Scientist: A lysine sits at the centre of this target site, within reach of both chains of our antibody Fv. What does a binder need around it? The target is an HMA domain-containing protein from Bacteroidota.

Target sequence: MATLKFKTTLMCSGCVSKVQGPLDKMEGVQNWTVDTDSADKTLTVEVDNPEVGEKVTEAVKKFGFECEPA

Starting heavy and light variable domains: VH: EVQLVESGGGLVKPGGSLRLSCAASGFTFSDSEMNWVRQAPGKGLEWVGRIRSKAFGYPTDYAAPVKGRFTISRDDSKNTLYLQMNSLKSEDTAVYYCTTDAAIRGDGNPFAYWGQGTLVTVSS VL: QSVLTQPPSVSGAPGQRVTISCTGSSSNIGGGLYVYWYQQLPGTAPKLIIYGNSKRASGVPDRFSASKSGPSASLAITGLQAEDEADYYCQSFDLDLFDVDVFGTGTKVTVL

Predicted starting complex, target first:
């Protein structure tokens, strides 16, 4: 179990709802939250192993948002 | 006990409209994601659309064949899910099921509970 | 349009093992998205039997099992019984079709 953090462009609850599907349905993602009030719009993800981070990044980007390791 | 009961199916002509209802009980409806899944006679299952919970502001998503024609809504005070179907076509003929998840963290949101379905027939 | 491909039918004698394949792509199963399995007995609504790739739903006998590898998943039924005669569907989420749940084509299991 590892905690990964990402800088994103997930600005509001509407943006967050667009990534809910892929993040809730991705194997190895145990929990996730977005701090839309922070400057970086930080996505925090609890994962089974750090390799899941690449799949998280790819999924968020496919849904139209920037996502880079913090 | 979780129960989902669909109603409102029937015979309608092409171009017509119909509104389906799904009465829910046995769980906290306002916290749940609700889905519609359909099955044409003798065919497989097809996801129709989804409405998320109040916490997310009730966003909806639709499968391509129904986008722009179908509208999903919910009334949390009545524990009821709705599907408004407009501009109906013969290919919309199916049994329509409502489903909800089991809220299983880390294992996705399966379609854990299903209603019995309601038949919609679109025919001249 | 994304579709999970299943054989149209499989059959086995009572007591035998049958397997049902479910083939997706890199945008769904192969992309790390969970696989689910549903059983639909004749004239009834579907019932969840497997979630999270391989976990059995409550009340599902342990003769049902599932796994996935790459873009493909498999459901196995051992000790085949007459009551297992049903349609079986896999399901996953597809990243290329904005927020879309996709079902497999369905497999009829016949008990000989």

Colleague: That lysine is K25, at the end of a helix that also offers V16, S17, Q20 and D24. A loop, M26 to V29, follows it, and K55, K62 and F63 lie on a second helix. In the starting model, light D101 forms a salt bridge with K25, light D96 pairs with K62, and heavy F56 covers V16, S17 and Q20. Numbering runs sequentially along each chain. Structures and outcomes alike are computed from models and interface scores; nothing here is measured.

Scientist: The first variant carries light G31K, Y34V and D101L, the first two in CDR-L1 and the third in CDR-L3. How does it fare?

Colleague: It is expected to reduce affinity greatly, so the start remains the current lead. Light G31 gives a backbone hydrogen bond to target K55, Y34 lies over K25, M26 and E27, and D101 holds its salt bridge. The model gives no trustworthy placement for the replacements. A likely factor is charge: one substitution adds a lysine near target lysines, and another removes an acid.

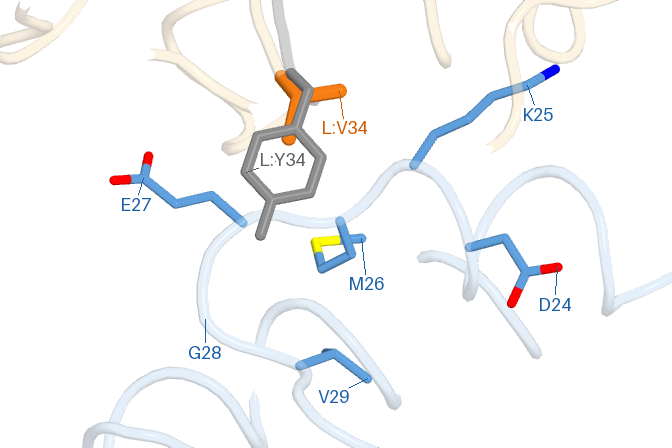
Close-up of light Y34V, with the old side chain in gray, the new one in orange and target residues D24, K25, M26, E27, G28 and V29 in blue. Only one of the repeated predictions is pictured each time, with dashes for its possible hydrogen bonds; some don't hold up in repeat predictions, and the text doesn't count them.

Scientist: Next, light Y34R in CDR-L1 with light F93Y in CDR-L3?

Colleague: Computed binding stays about level, and the lead is unchanged. The arginine keeps the backbone pairing with target K25 and adds side-chain hydrogen bonds to the backbone of D24, M26 and V29. Y93 still covers G21, P22, K25 and F63, as the phenylalanine does. Why the added bonds bring no predicted gain is not clear from the contacts.

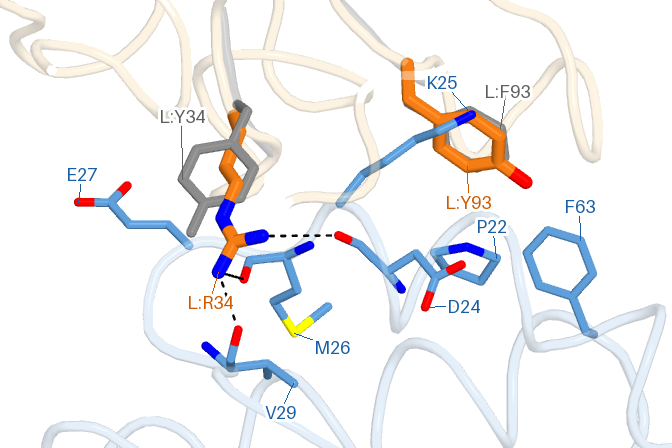
Close-up of light Y34R and F93Y with target residues P22, D24, K25, M26, E27, V29 and F63.

Scientist: On the heavy chain, what about E33W in CDR-H1, F56Y in CDR-H2 and N109R in CDR-H3?

Colleague: This variant comes out behind in the prediction and is not carried forward. W33 now rests on target Q20, where E33 makes little contact, and R109 gains a salt bridge with D24. Y56, however, keeps only Q20 and gives up V16 and S17. That lost coverage may outweigh the gains, though the three substitutions can't be separated.

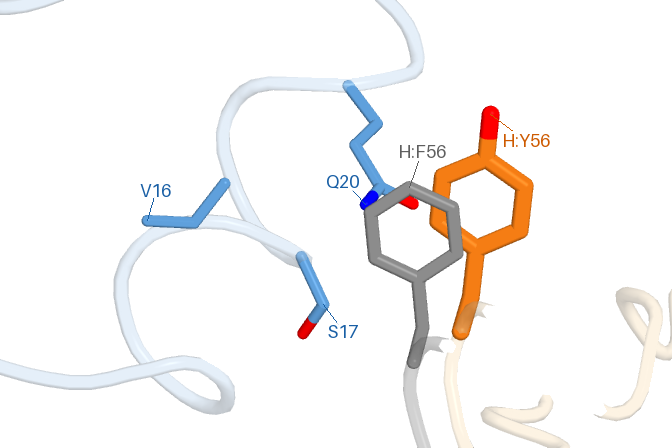
Close-up of heavy F56Y with target residues V16, S17 and Q20.

Scientist: And heavy F56Y with light Y34N?

Colleague: No real change is expected in affinity; the lead stays. Here Y56 retains V16, S17 and Q20. Light N34 keeps the backbone pairing with target K25 and adds a side-chain hydrogen bond to that residue's backbone, but loses contact with M26. Light N53 also drops its hydrogen bond to E27, so gains and losses may roughly cancel.

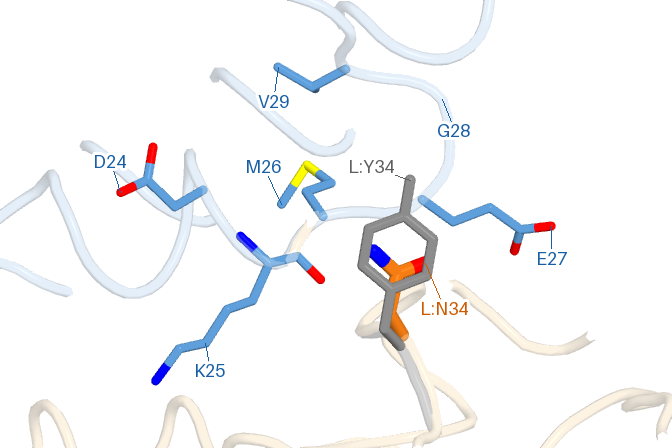
Close-up of light Y34N with target residues D24, K25, M26, E27, G28 and V29.

Scientist: Then light Y34M and Y36F, both in CDR-L1?

Colleague: The variant is inferior by the score, and the lead holds. M34 reproduces the tyrosine's contacts with target K25, M26 and E27. Y36 has only a marginal contact with K25, and F36 has none. Light L95 gains K62, while light F93 loses F63. That lost contact may contribute, but the evidence is thin.

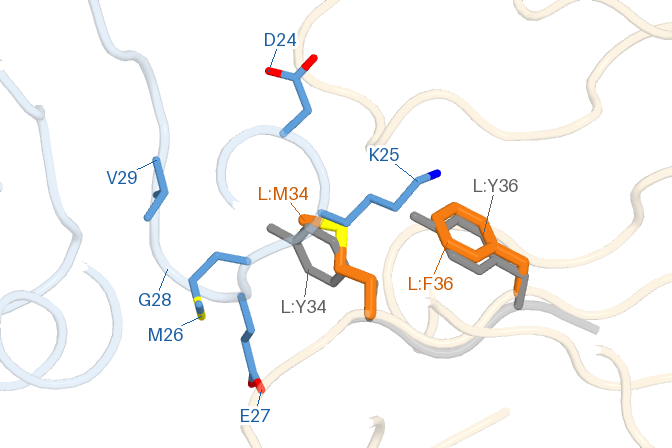
Close-up of light Y34M and Y36F with target residues D24, K25, M26, E27, G28 and V29.

Scientist: What if light Y34R is paired with light D96Y in CDR-L3?

Colleague: It is expected to hurt, and neither substitution is kept. R34 again bonds to the target's loop backbone, at D24 and V29. D96 gives up its salt bridge with target K62, and Y96 merely lies against that lysine. Losing a negative charge opposite a positive one is a plausible reason.

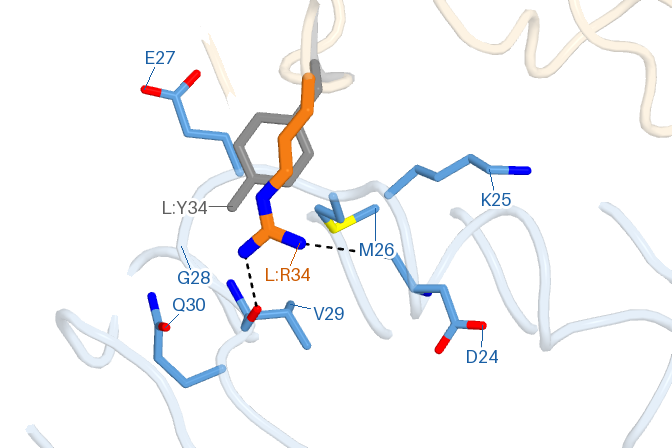
Close-up of light Y34R with target residues D24, K25, M26, E27, G28, V29 and Q30.

Scientist: Now light G32Y in CDR-L1 with light L95V in CDR-L3?

Colleague: Computed binding goes down sharply, and the lead stands. Y32 preserves the backbone pairing with target E27 and reaches K55; V95 touches P22, K62 and F63. Yet light F93 and F98 both lose F63. The bulk added at position 32 may disturb the fit, although the shorter side chain at 95 could share the blame.

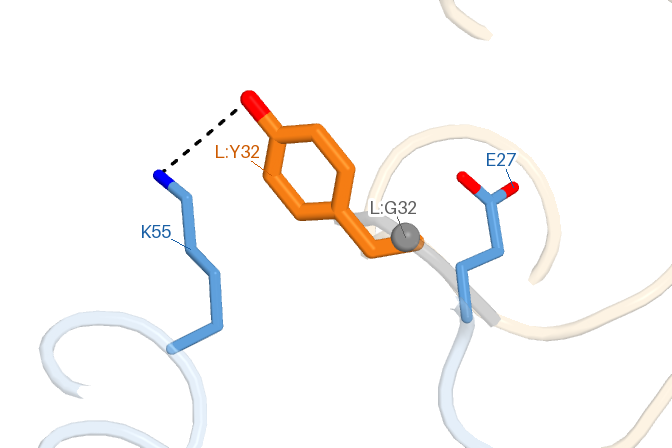
Close-up of light G32Y with target residues E27 and K55.

Scientist: How about light D96T and F98R, both in CDR-L3?

Colleague: This one is inferior by the score, so the lead is still the starting design. T96 cannot replace the salt bridge with target K62, and R98 loses the contact that F98 makes with F63. An uncharged residue facing a lysine and a charged one in a greasy spot both look unfavorable, but the variant doesn't say which matters more.

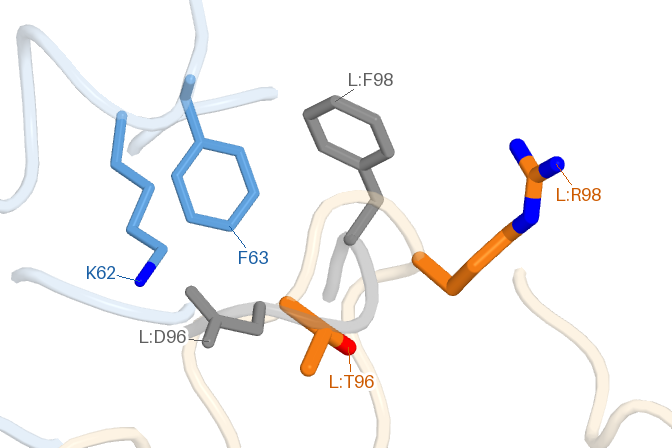
Close-up of light D96T and F98R with target residues K62 and F63.

Scientist: Heavy F56Y once more, this time with heavy D101E in CDR-H3?

Colleague: The pair is expected to enhance affinity, and both substitutions enter the current lead. Y56 keeps V16, S17 and Q20. D101 has no steady target contact, whereas E101 forms a salt bridge with target K25; heavy N109 also gains a hydrogen bond to D24. The longer acid probably reaches the lysine better, though its share of the gain isn't isolated.

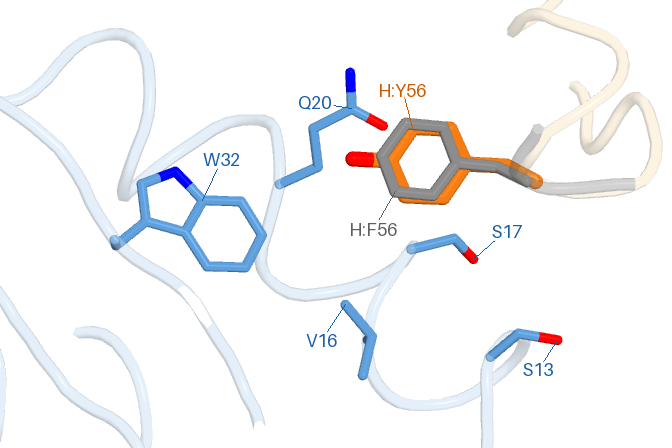
Close-up of heavy F56Y with target residues S13, V16, S17, Q20 and W32.

Scientist: On that lead, what do light G32A, Y34L and F98L do?

Colleague: Affinity is predicted to hold about steady, and the lead doesn't change. A32 keeps the backbone pairing with target E27, and L34 keeps the one with K25, but tyrosine's side-chain bond to the G28 backbone goes. L98 still covers F63 while leaving K62. These are modest changes in size that preserve the greasy contact, which may be why little moves.

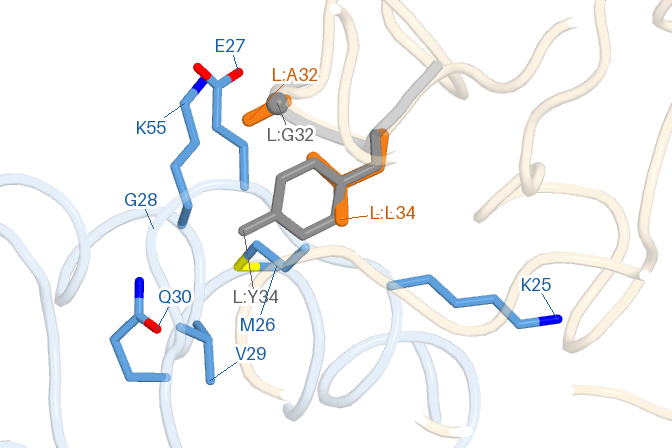
Close-up of light G32A and Y34L with target residues K25, M26, E27, G28, V29, Q30 and K55.

Scientist: And heavy G106H and G108V in CDR-H3, with light G32L?

Colleague: It comes out behind in the prediction, and none of the three is adopted. H106 settles on target Q30, V108 on D24, and L32 on E27 and K55. Meanwhile heavy N109 loses its hydrogen bond and its packing against D24. Extra bulk in the loop may displace that polar contact, so more surface covered isn't automatically better.

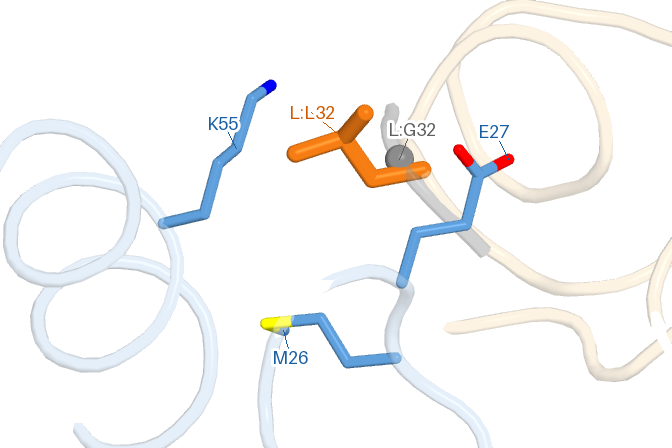
Close-up of light G32L with target residues M26, E27 and K55.

Scientist: What about light Y34F, F93Y and D99E, the last of these in CDR-L3?

Colleague: It is expected to reduce affinity, and the lead stays put. F34 lacks the hydroxyl and loses the bond to the G28 backbone. Y93 matches the phenylalanine's contacts, and E99 now rests on target K18 and F63. The contacts don't settle the cause; several are even gained.

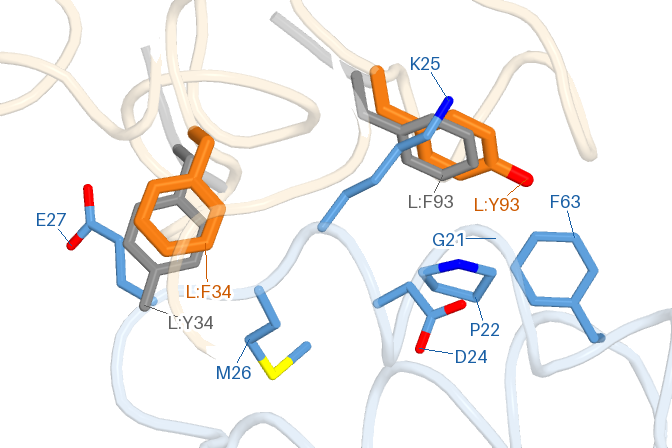
Close-up of light Y34F and F93Y with target residues G21, P22, D24, K25, M26, E27 and F63.

Scientist: Heavy N109R returns, now with light S54N in CDR-L2. What happens?

Colleague: This variant is superior by the score, and both substitutions join the lead. N109 has a hydrogen bond to target D24; R109 replaces it with a salt bridge and adds a backbone hydrogen bond to K25. Opposite charges plausibly help here. Light 54 shows no steady target contact before or after, so its role is unknown.

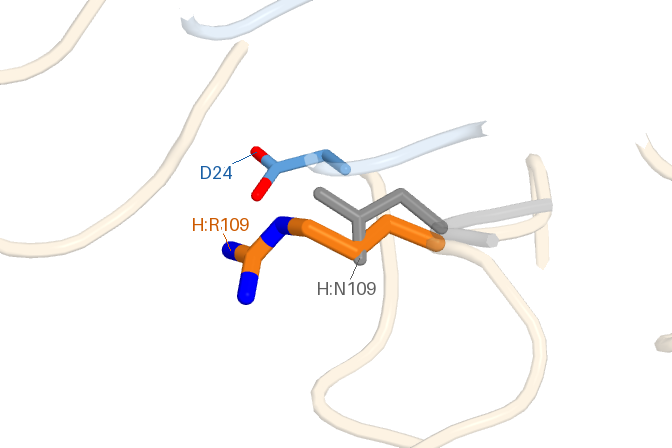
Close-up of heavy N109R with target residue D24.

Scientist: Next, heavy Y56Q with light L33I in CDR-L1?

Colleague: A large loss is predicted, and the lead keeps Y56 and L33. Q56 touches only target Q20, giving up V16 and S17, while I33 still lies against K25. Losing the aromatic ring's coverage of the helix is the likelier reason, though the two substitutions come together.

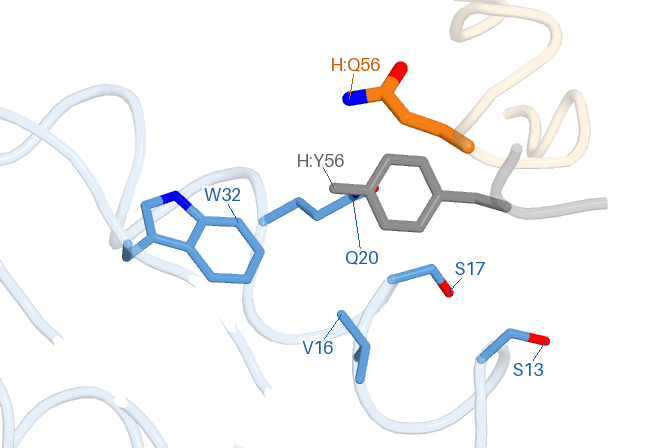
Close-up of heavy Y56Q with target residues S13, V16, S17, Q20 and W32.

Scientist: And heavy E33W with light Y34N and D99N?

Colleague: Computed binding goes up, and all three substitutions are carried forward. W33 covers target Q20, G21 and D24. N34 bonds to the K25 backbone through its side chain, though it gives up M26 and the bond at G28. N99 gains a side-chain hydrogen bond to the K18 backbone and rests on F63. Heavy R105 and G106 also pick up bonds to the Q30 and G28 backbones. Broader aromatic cover and added polar contacts may both help; no single substitution can claim the gain.

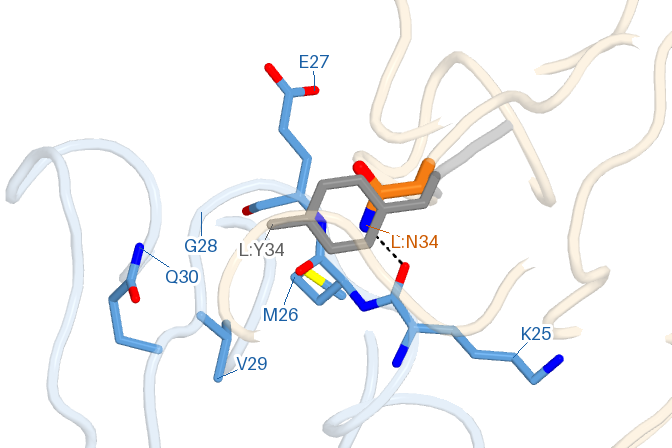
Close-up of light Y34N with target residues K25, M26, E27, G28, V29 and Q30.

Scientist: So which design is best overall?

Colleague: That last variant, predicted to be far better than the start. It carries heavy E33W, F56Y, D101E and N109R, and light Y34N, S54N and D99N.

Final heavy and light variable domains: VH: EVQLVESGGGLVKPGGSLRLSCAASGFTFSDSWMNWVRQAPGKGLEWVGRIRSKAYGYPTDYAAPVKGRFTISRDDSKNTLYLQMNSLKSEDTAVYYCTTEAAIRGDGRPFAYWGQGTLVTVSS VL: QSVLTQPPSVSGAPGQRVTISCTGSSSNIGGGLNVYWYQQLPGTAPKLIIYGNNKRASGVPDRFSASKSGPSASLAITGLQAEDEADYYCQSFDLDLFNVDVFGTGTKVTVL

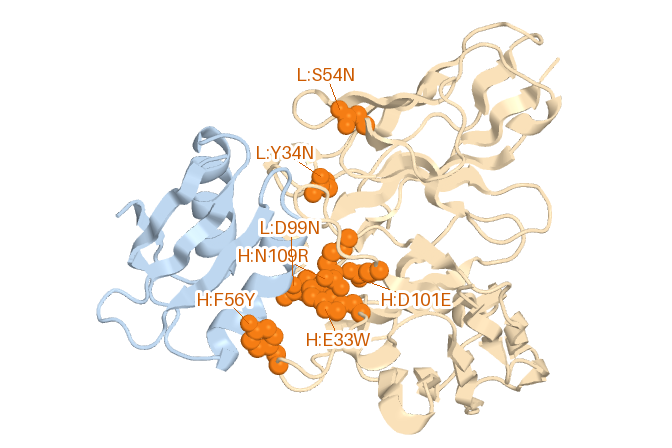
The whole final complex, with the target in pale blue, the binder in pale orange and the side chains that differ from the start as orange spheres.

Scientist: What does this target want from a binder, then?

Colleague: The predictions favor opposite charges around the lysines: heavy E101 and light D101 at target K25, and light D96 at K62. Both replacements of D96 sit in weaker variants. Heavy R109 suits D24, but its first appearance, alongside W33 and Y56, scores worse than the start, so context matters.

On the first helix, an aromatic at heavy 56 should cover V16, S17 and Q20, with W33 beside it; glutamine at 56 is best avoided. Near F63, keep light 98 greasy, as phenylalanine or leucine, and avoid arginine.

Keep light 32 small: glycine or alanine holds up, while the variants with leucine or tyrosine fall behind. Light 34 tolerates several side chains, and its backbone pairing with K25 persists wherever the model is clear. Asparagine there is in the best design, but only level in an earlier variant. Most of these substitutions are tested in combination, so each lesson is a lead to test, not a rule.